# Minibinder design against a TnsA-like endonuclease subunit

The target is the TnsA-like heteromeric transposase endonuclease subunit from Mycobacteriaceae.

Target sequence: MTSRTSTKVRSVDEPAAELWWFVRFHDGDVIEWCWRDSGAPPLDELAAIRTPRSSSRNRHIPVSAYSMTNAAVLHLESGLEHDLLRRLDRDPTIRRMVAQPLRLQWTGTEPASHTLDLLTVDDSGAVTVWDVRALDEQDDDFRAKSRVTRDACGIAGWRYEVFSGLDIIERMNLLWLHGFRRRPPWADRYEDAIRTMASAGKVTLAALFGADDGSEEVKPVVWHLLWAGDLCADMNAPWTPHTEVTLGSGVRHD

Starting binder sequence: MTDEELDKYADEILEMIVFMLSTGPSGFDPDFLRLFFGDDDDDDDDDFFSEEDRLLIKRVKEKLLNFPVFKTEAVKELMSKMYDE

This is the structural model for those sequences.
Amino acid sequence: MTSRTSTKVRSVDEPAAELWWFVRFHDGDVIEWCWRDSGAPPLDELAAIRTPRSSSRNRHIPVSAYSMTNAAVLHLESGLEHDLLRRLDRDPTIRRMVAQPLRLQWTGTEPASHTLDLLTVDDSGAVTVWDVRALDEQDDDFRAKSRVTRDACGIAGWRYEVFSGLDIIERMNLLWLHGFRRRPPWADRYEDAIRTMASAGKVTLAALFGADDGSEEVKPVVWHLLWAGDLCADMNAPWTPHTEVTLGSGVRHD
Amino acid sequence: MTDEELDKYADEILEMIVFMLSTGPSGFDPDFLRLFFGDDDDDDDDDFFSEEDRLLIKRVKEKLLNFPVFKTEAVKELMSKMYDE
Repeated sequence: MTSRTSTKVRSVDEPAAELWWFVRFHDGDVIEWCWRDSGAPPLDELAAIRTPRSSSRNRHIPVSAYSMTNAAVLHLESGLEHDLLRRLDRDPTIRRMVAQPLRLQWTGTEPASHTLDLLTVDDSGAVTVWDVRALDEQDDDFRAKSRVTRDACGIAGWRYEVFSGLDIIERMNLLWLHGFRRRPPWADRYEDAIRTMASAGKVTLAALFGADDGSEEVKPVVWHLLWAGDLCADMNAPWTPHTEVTLGSGVRHD
Repeated sequence: MTDEELDKYADEILEMIVFMLSTGPSGFDPDFLRLFFGDDDDDDDDDFFSEEDRLLIKRVKEKLLNFPVFKTEAVKELMSKMYDE
């Protein structure tokens, strides 16, 4: 029994429902995945189950965004998904992301299907599924899909999260830092000095930038190290020349 | 939030933006520029902003338009790249 095998999912206080998983590997067709026979799909082979559609009636405009984590472009379905990517792409524990990683389909309730928005795999192999929906758009249909998805993730041994947006200050800081995600080719020249200054405690952005000898090479290195987590500042505060910076434990994306 | 509180917070954000831009233009995420310089008619799905955040962004945009550094050829060039289809 290798196809059309259903996986039953039972939510609290509801009758058992049949649940099916649909995946795409590489450039192949969408297929039904049989969890009973095969367990979890091979995550390193997952591809987006659909390409985001452009239409005159689409409330959300698709976005193609380069991921440093994947070293590849991801095709996202909204600006909100793009914000999630910006937060996750600098997270040193995340090894891989898959946009639109799979579709769930079920019986017994409407809506009866849901394409998941994002899947991440961390350094330990832990899987997180992310659904992306603004708070004011989390209606009854979304809540029903989310309940089924959470239950399915529980059976799979996967984490399930709903991303609803960034605070405006964090978003501004992430948007700024995202432009510095590439390591400057000259970074090796300055990084040790920058780290030494930051290790002394209570250093400010102004002090770090003041180490620039007029070349304008130091500032991009400071911003890149902040993106990478080698330097830390309060992501929830507006940054000024007086912003305090500490030495972090940062992880670079190779 | 009161209009006075909104105006003060917008001034803090304006100072942040001026500071960030003074540290070099390289590597800008286009959405950073679009947040503050984008045309309201070209909004990409801003429905996920709270009303308070929308008012804050609007006030910051108003203050930015009056700041001379944002009328330079460098900013004009960045804005033209943002609107290229």

All structures and outcomes here are computed rather than measured, so any statement about binding is a prediction drawn from a modelled interface.

## The target's Ile168 and Trp176 patches

The first variant changes binder Phe49 to Leu, in a loop where the ring rests against target Ile168 and Arg171. It scores above the starting design and becomes the baseline, the best design so far and the one on which each new change is made. Leu49 only grazes Ile168 and no longer lies against Arg171. The smaller side chain may be easier to accommodate, but the contacts do not explain the gain.

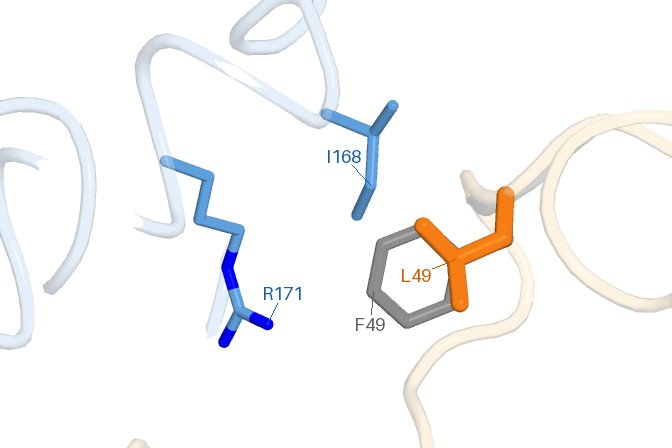
Phe49 to Leu beside target Ile168 and Arg171, with the old side chain in gray, the new one in orange and target residues in blue. Only one of the repeated predictions is pictured each time, with dashes for its possible hydrogen bonds; only those that persist from model to model count as bonds in the text.

In binder helix 1, Met20 sits against target Asn173, Trp176 and Trp239, and the next variant changes it to Asp. This scores far below the baseline. The binder has no reliable predicted placement, so no new contacts can be read. A short, charged side chain is probably a poor substitute for a flexible, nonpolar one between tryptophans.

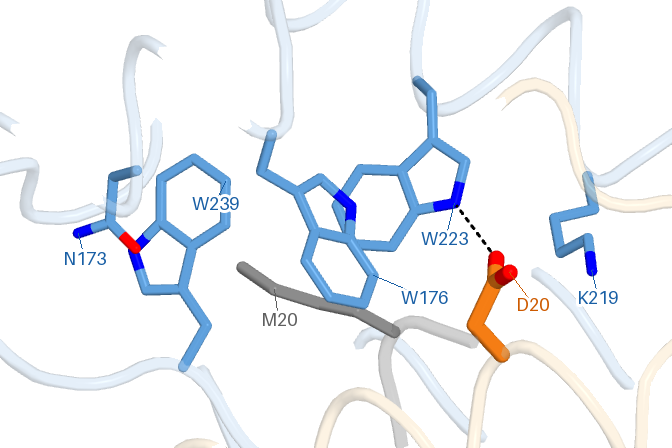
Met20 to Asp, with target Asn173, Trp176, Lys219, Trp223 and Trp239.

Ile57 to Asn alters a residue in binder helix 4 that leans on target Ile168. The variant scores below the baseline, and Ile57 stays. Asn57 merely brushes target Met172, while binder Asp29 loses its contact with target Leu175. The polar amide likely cannot replace the hydrophobic pairing of the isoleucines.

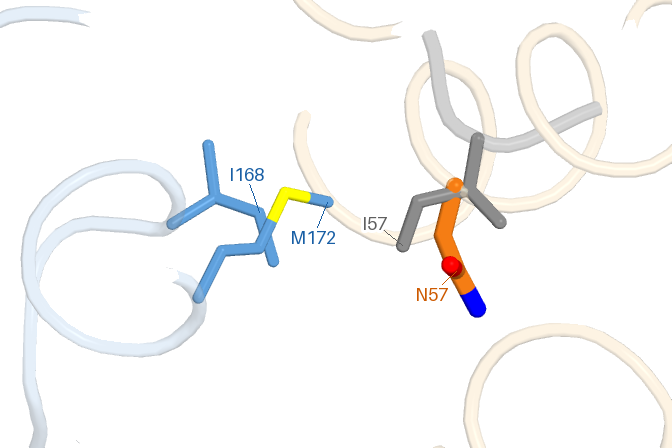
Ile57 to Asn, with target Ile168 and Met172.

Gly24 to Asp adds a side chain to a binder loop that lightly touches target Trp176 and Phe180. The score is about level with the baseline, and the change is not kept. Asp24 settles against Phe180, but a carboxylate probably gains little from an aromatic neighbour.

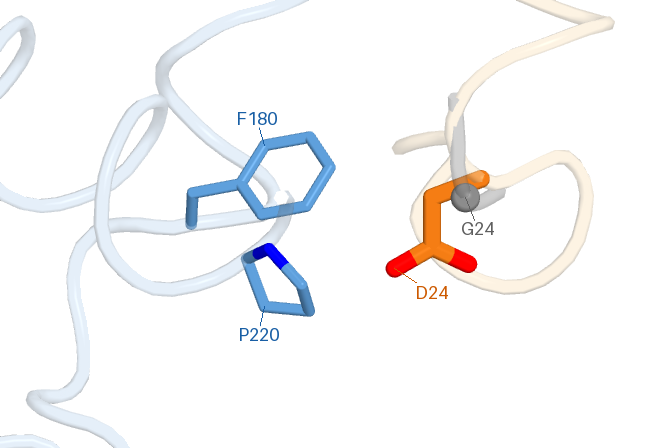
Gly24 to Asp, with target Phe180 and Pro220.

## The target's Met172, Arg86 and Ile61 surfaces

Binder Ile13, in helix 1, nestles against target Ile169 and Met172. Changing Ile13 to Gln gives a variant that scores far below the baseline. Gln13 keeps Met172 but lets go of Ile169, as does binder Tyr9, while binder Thr23 picks up target Lys219. The branched hydrocarbon appears to hold this end of the helix on a nonpolar patch that suits an amide poorly.

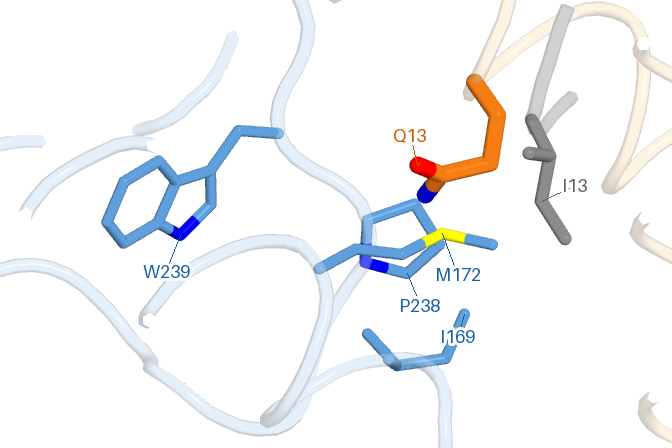
Ile13 to Gln, with target Ile169, Met172, Pro238 and Trp239.

Asp31 to Gln removes a charge in binder helix 2 that forms a salt bridge with target Arg86. The variant scores much the same as the baseline, so Asp31 remains. Gln31 lies against target Leu175 instead. Elsewhere, binder Asp47 gains a hydrogen bond to target His60, and binder Met16 loses target Trp239. Either the salt bridge contributes little or these gains and losses cancel.

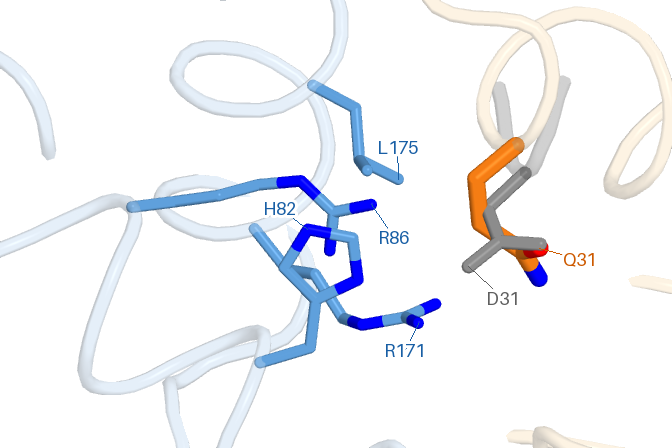
Asp31 to Gln, with target His82, Arg86, Arg171 and Leu175.

In binder helix 3, Asp45 has no consistent contact with the target in the baseline. With Asp45 to Leu, the design scores above the baseline and takes its place. Leu45 meets target Ile61, binder Asp47 hydrogen-bonds to target His60, and binder Phe48 reaches target Asp83. Binder Asp29 gives up its salt bridge to target Arg86 and its contact with Leu175, and binder Ile57 leaves target Ile168. The new hydrophobic pairing is a plausible source of the gain, though several contacts move at once.

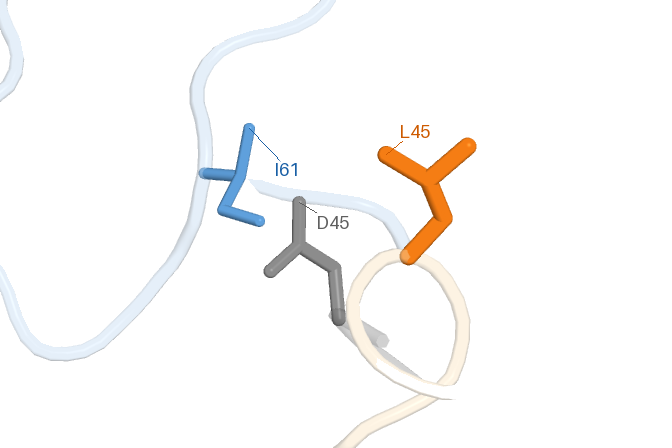
Asp45 to Leu near target Ile61, with the old binder laid onto the new pose.

## Binder helix 1 and the target's tryptophans

Met16 to Gln changes a helix 1 residue of the binder that touches target Met172, Pro238 and Trp239. The result scores below the baseline and is dropped. Gln16 retains those neighbours and adds a hydrogen bond to target Asn173, and binder Ile57 returns to target Ile168. Shedding water from an amide in such nonpolar surroundings may cost more than the hydrogen bond repays.

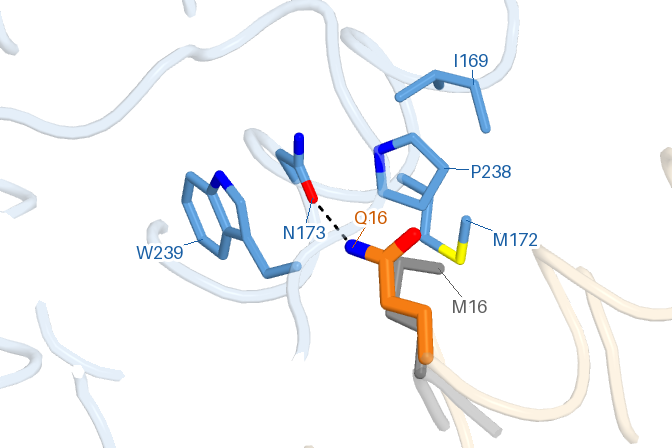
Met16 to Gln, with target Ile169, Met172, Asn173, Pro238 and Trp239.

Binder Met20 to Asp is now tried on the baseline carrying Leu45 and Leu49, where the methionine contacts target Trp176 and Trp239. It scores far below that baseline. Asp20 stays by Trp176 and forms a salt bridge and a backbone hydrogen bond with target Lys219. Binder Tyr9 and Glu12 gain target Pro238, and Glu12 also reaches Thr240, but binder Ile13 loses target Ile169, and binder Met16 loses target Met172 and Pro238. The charge seems to find a partner at the expense of the helix's hydrophobic seating.

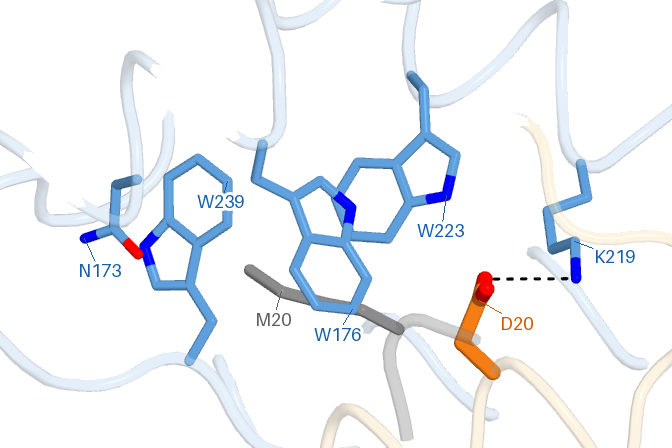
Met20 to Asp, shown with target Asn173, Trp176, Lys219, Trp223 and Trp239.

Met20 to Glu puts a longer acid in the same binder position, beside target Trp176 and Trp239. This variant also scores far below the baseline. The binder's pose shifts, with Glu20 touching Trp176, hydrogen-bonding to target Trp223 and engaging target Lys219 through a salt bridge and a backbone hydrogen bond. Binder Ile13 and Met16 lose the same contacts as with Asp. Extra length does not help, which points to the charge as the problem.

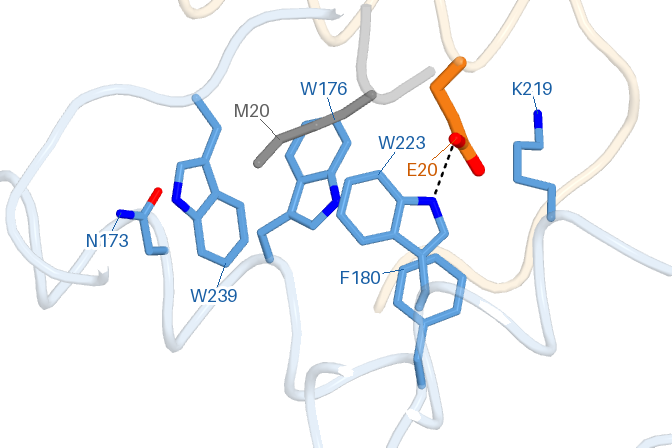
Met20 to Glu, with target Asn173, Trp176, Phe180, Lys219, Trp223 and Trp239.

## Binder helices 1 and 3 and the loop near target Phe180

Binder Ser26 is a loop residue that skims target Phe180 and Pro220. Ser26 to Glu leaves the score essentially unchanged and is not carried forward. Glu26 finds no lasting partner, though binder Asp31 now rests against target Arg86. The glutamate probably stays in solvent, where it matters little.

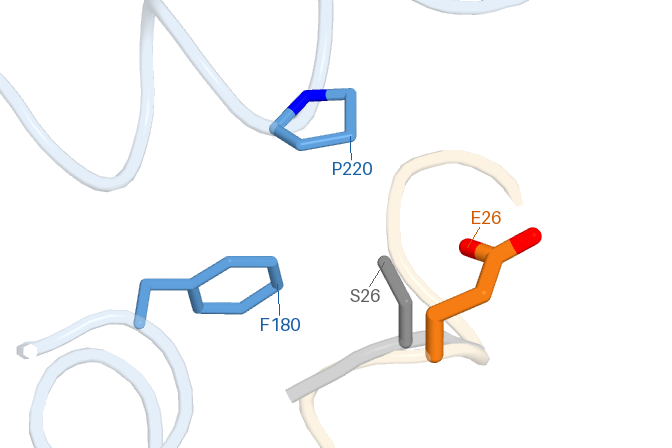
Ser26 to Glu, with target Phe180 and Pro220.

Asp44 to Met replaces a residue of binder helix 3 that makes only glancing contact with target Ile61. The variant scores below the baseline. Met44 does lie against Ile61, binder Ile17 gains target Met172, and binder Ile57 gains target Ile168. However, binder Asp46 loses its salt bridge to target Arg171, binder Asp53 leaves Ile168, and binder Met16 leaves target Trp239. These losses may outweigh the added hydrophobic contact.

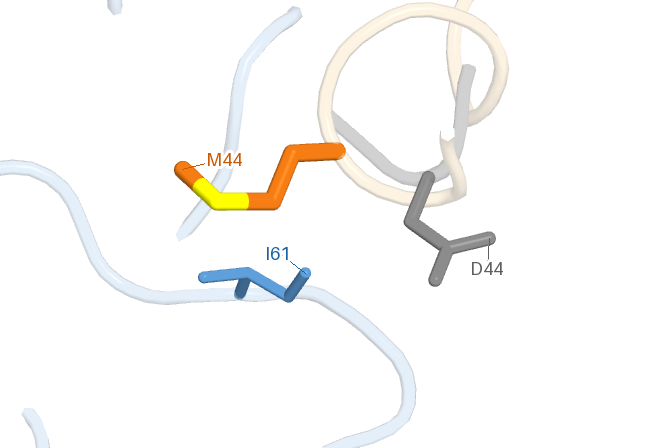
Asp44 to Met, with target Ile61.

Gly27 to Asn falls in the binder loop, where the glycine just reaches target Gly179 and Phe180. It scores above the baseline and is carried forward. Asn27 itself only brushes Gly179, but binder Ser26 now sits against target Trp176 and Phe180, and binder Asp29 regains its salt bridge to target Arg86. The benefit looks indirect: asparagine tolerates some of the backbone angles that glycine favors while being less flexible, so it may steady the loop.

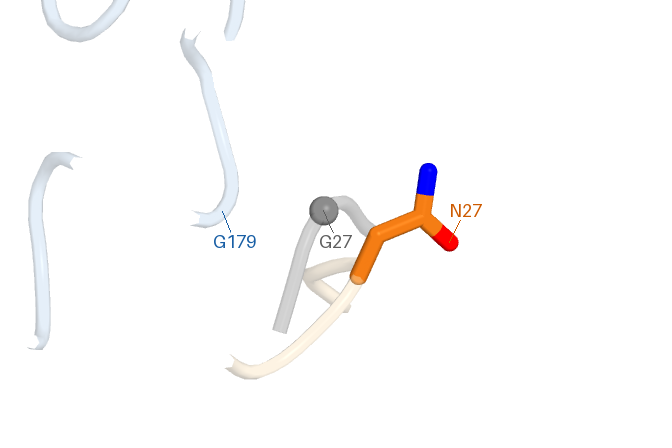
Gly27 to Asn, with target Gly179.

With Asn27 in place, binder Met20 touches target Asn173 and Trp176, and Met20 to Asp is tried in this setting. The design scores far below the baseline. Asp20 contacts Trp176, hydrogen-bonds to target Trp223 and again makes a salt bridge and a backbone hydrogen bond with target Lys219. Binder Tyr9 and Glu12 gain the same partners as before, while binder Ile13 loses target Ile169 and binder Met16 loses target Met172 and Pro238. The altered loop apparently does nothing to ease the cost of a charge here.

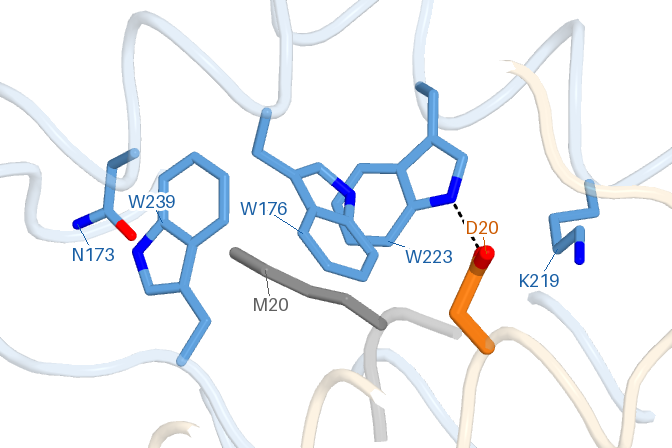
Met20 to Asp in the Asn27 design, with target Asn173, Trp176, Lys219, Trp223 and Trp239.

Asp44 to Glu lengthens an acid in binder helix 3 that has no persistent target contact in this baseline. The variant scores on a par with the baseline and is not adopted. Glu44 likewise finds no partner, and binder Asp47 no longer sits near the like charge of target Glu137. Keeping an exposed acid at position 44 seems to disturb little, in contrast to methionine.

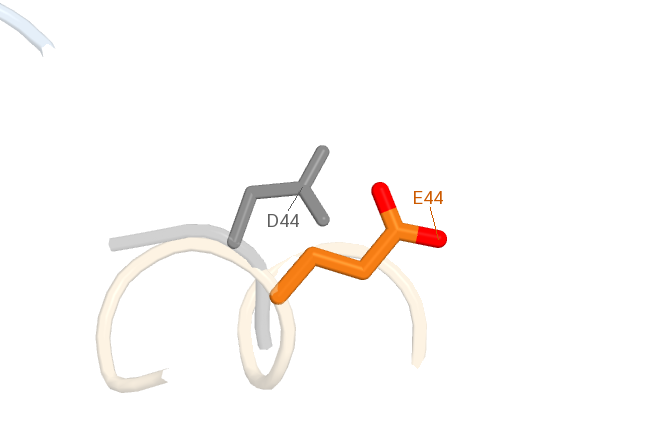
Asp44 to Glu, with no target residue close enough to be drawn.

## The whole interface

The best design combines Phe49 to Leu, Asp45 to Leu and Gly27 to Asn. It scores far above the starting design, and its interface is predicted with confidence.

Final binder sequence: MTDEELDKYADEILEMIVFMLSTGPSNFDPDFLRLFFGDDDDDDLDDFLSEEDRLLIKRVKEKLLNFPVFKTEAVKELMSKMYDE

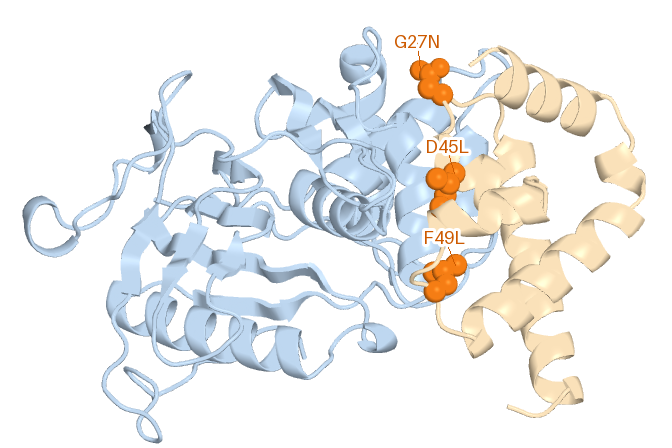
The final complex, with the target in pale blue, the binder in pale orange and side chains that differ from the start as orange spheres.

The predictions favor a nonpolar face on binder helix 1, with Ile13 on target Ile169 and Met172, Met16 on target Met172, Pro238 and Trp239, and Met20 on target Trp176. Binder Ile57, facing target Ile168, also does better than a polar replacement. In the model, binder Phe19 and Thr23 meet target Phe209 and Trp223, while binder Tyr9, Phe28, Phe32, Phe36 and Phe48 supply further aromatic contact, though none of these is varied.

Around that core, the predictions favor leucine at binder position 45 against target Ile61, leucine over phenylalanine at 49, and asparagine over glycine at 27. Binder Asp29 and Asp31 pair with target Arg86, and binder Asp46 with target Arg171, although Asp31 can give way to glutamine at no evident cost. Binder positions 24 and 26 tolerate an acid without benefit.

The changes to avoid are an acid at binder position 20 and glutamine at 13, followed by glutamine at 16, asparagine at 57 and methionine at 44. In these models, a new hydrogen bond or salt bridge does not make up for losing a nonpolar side chain from the core.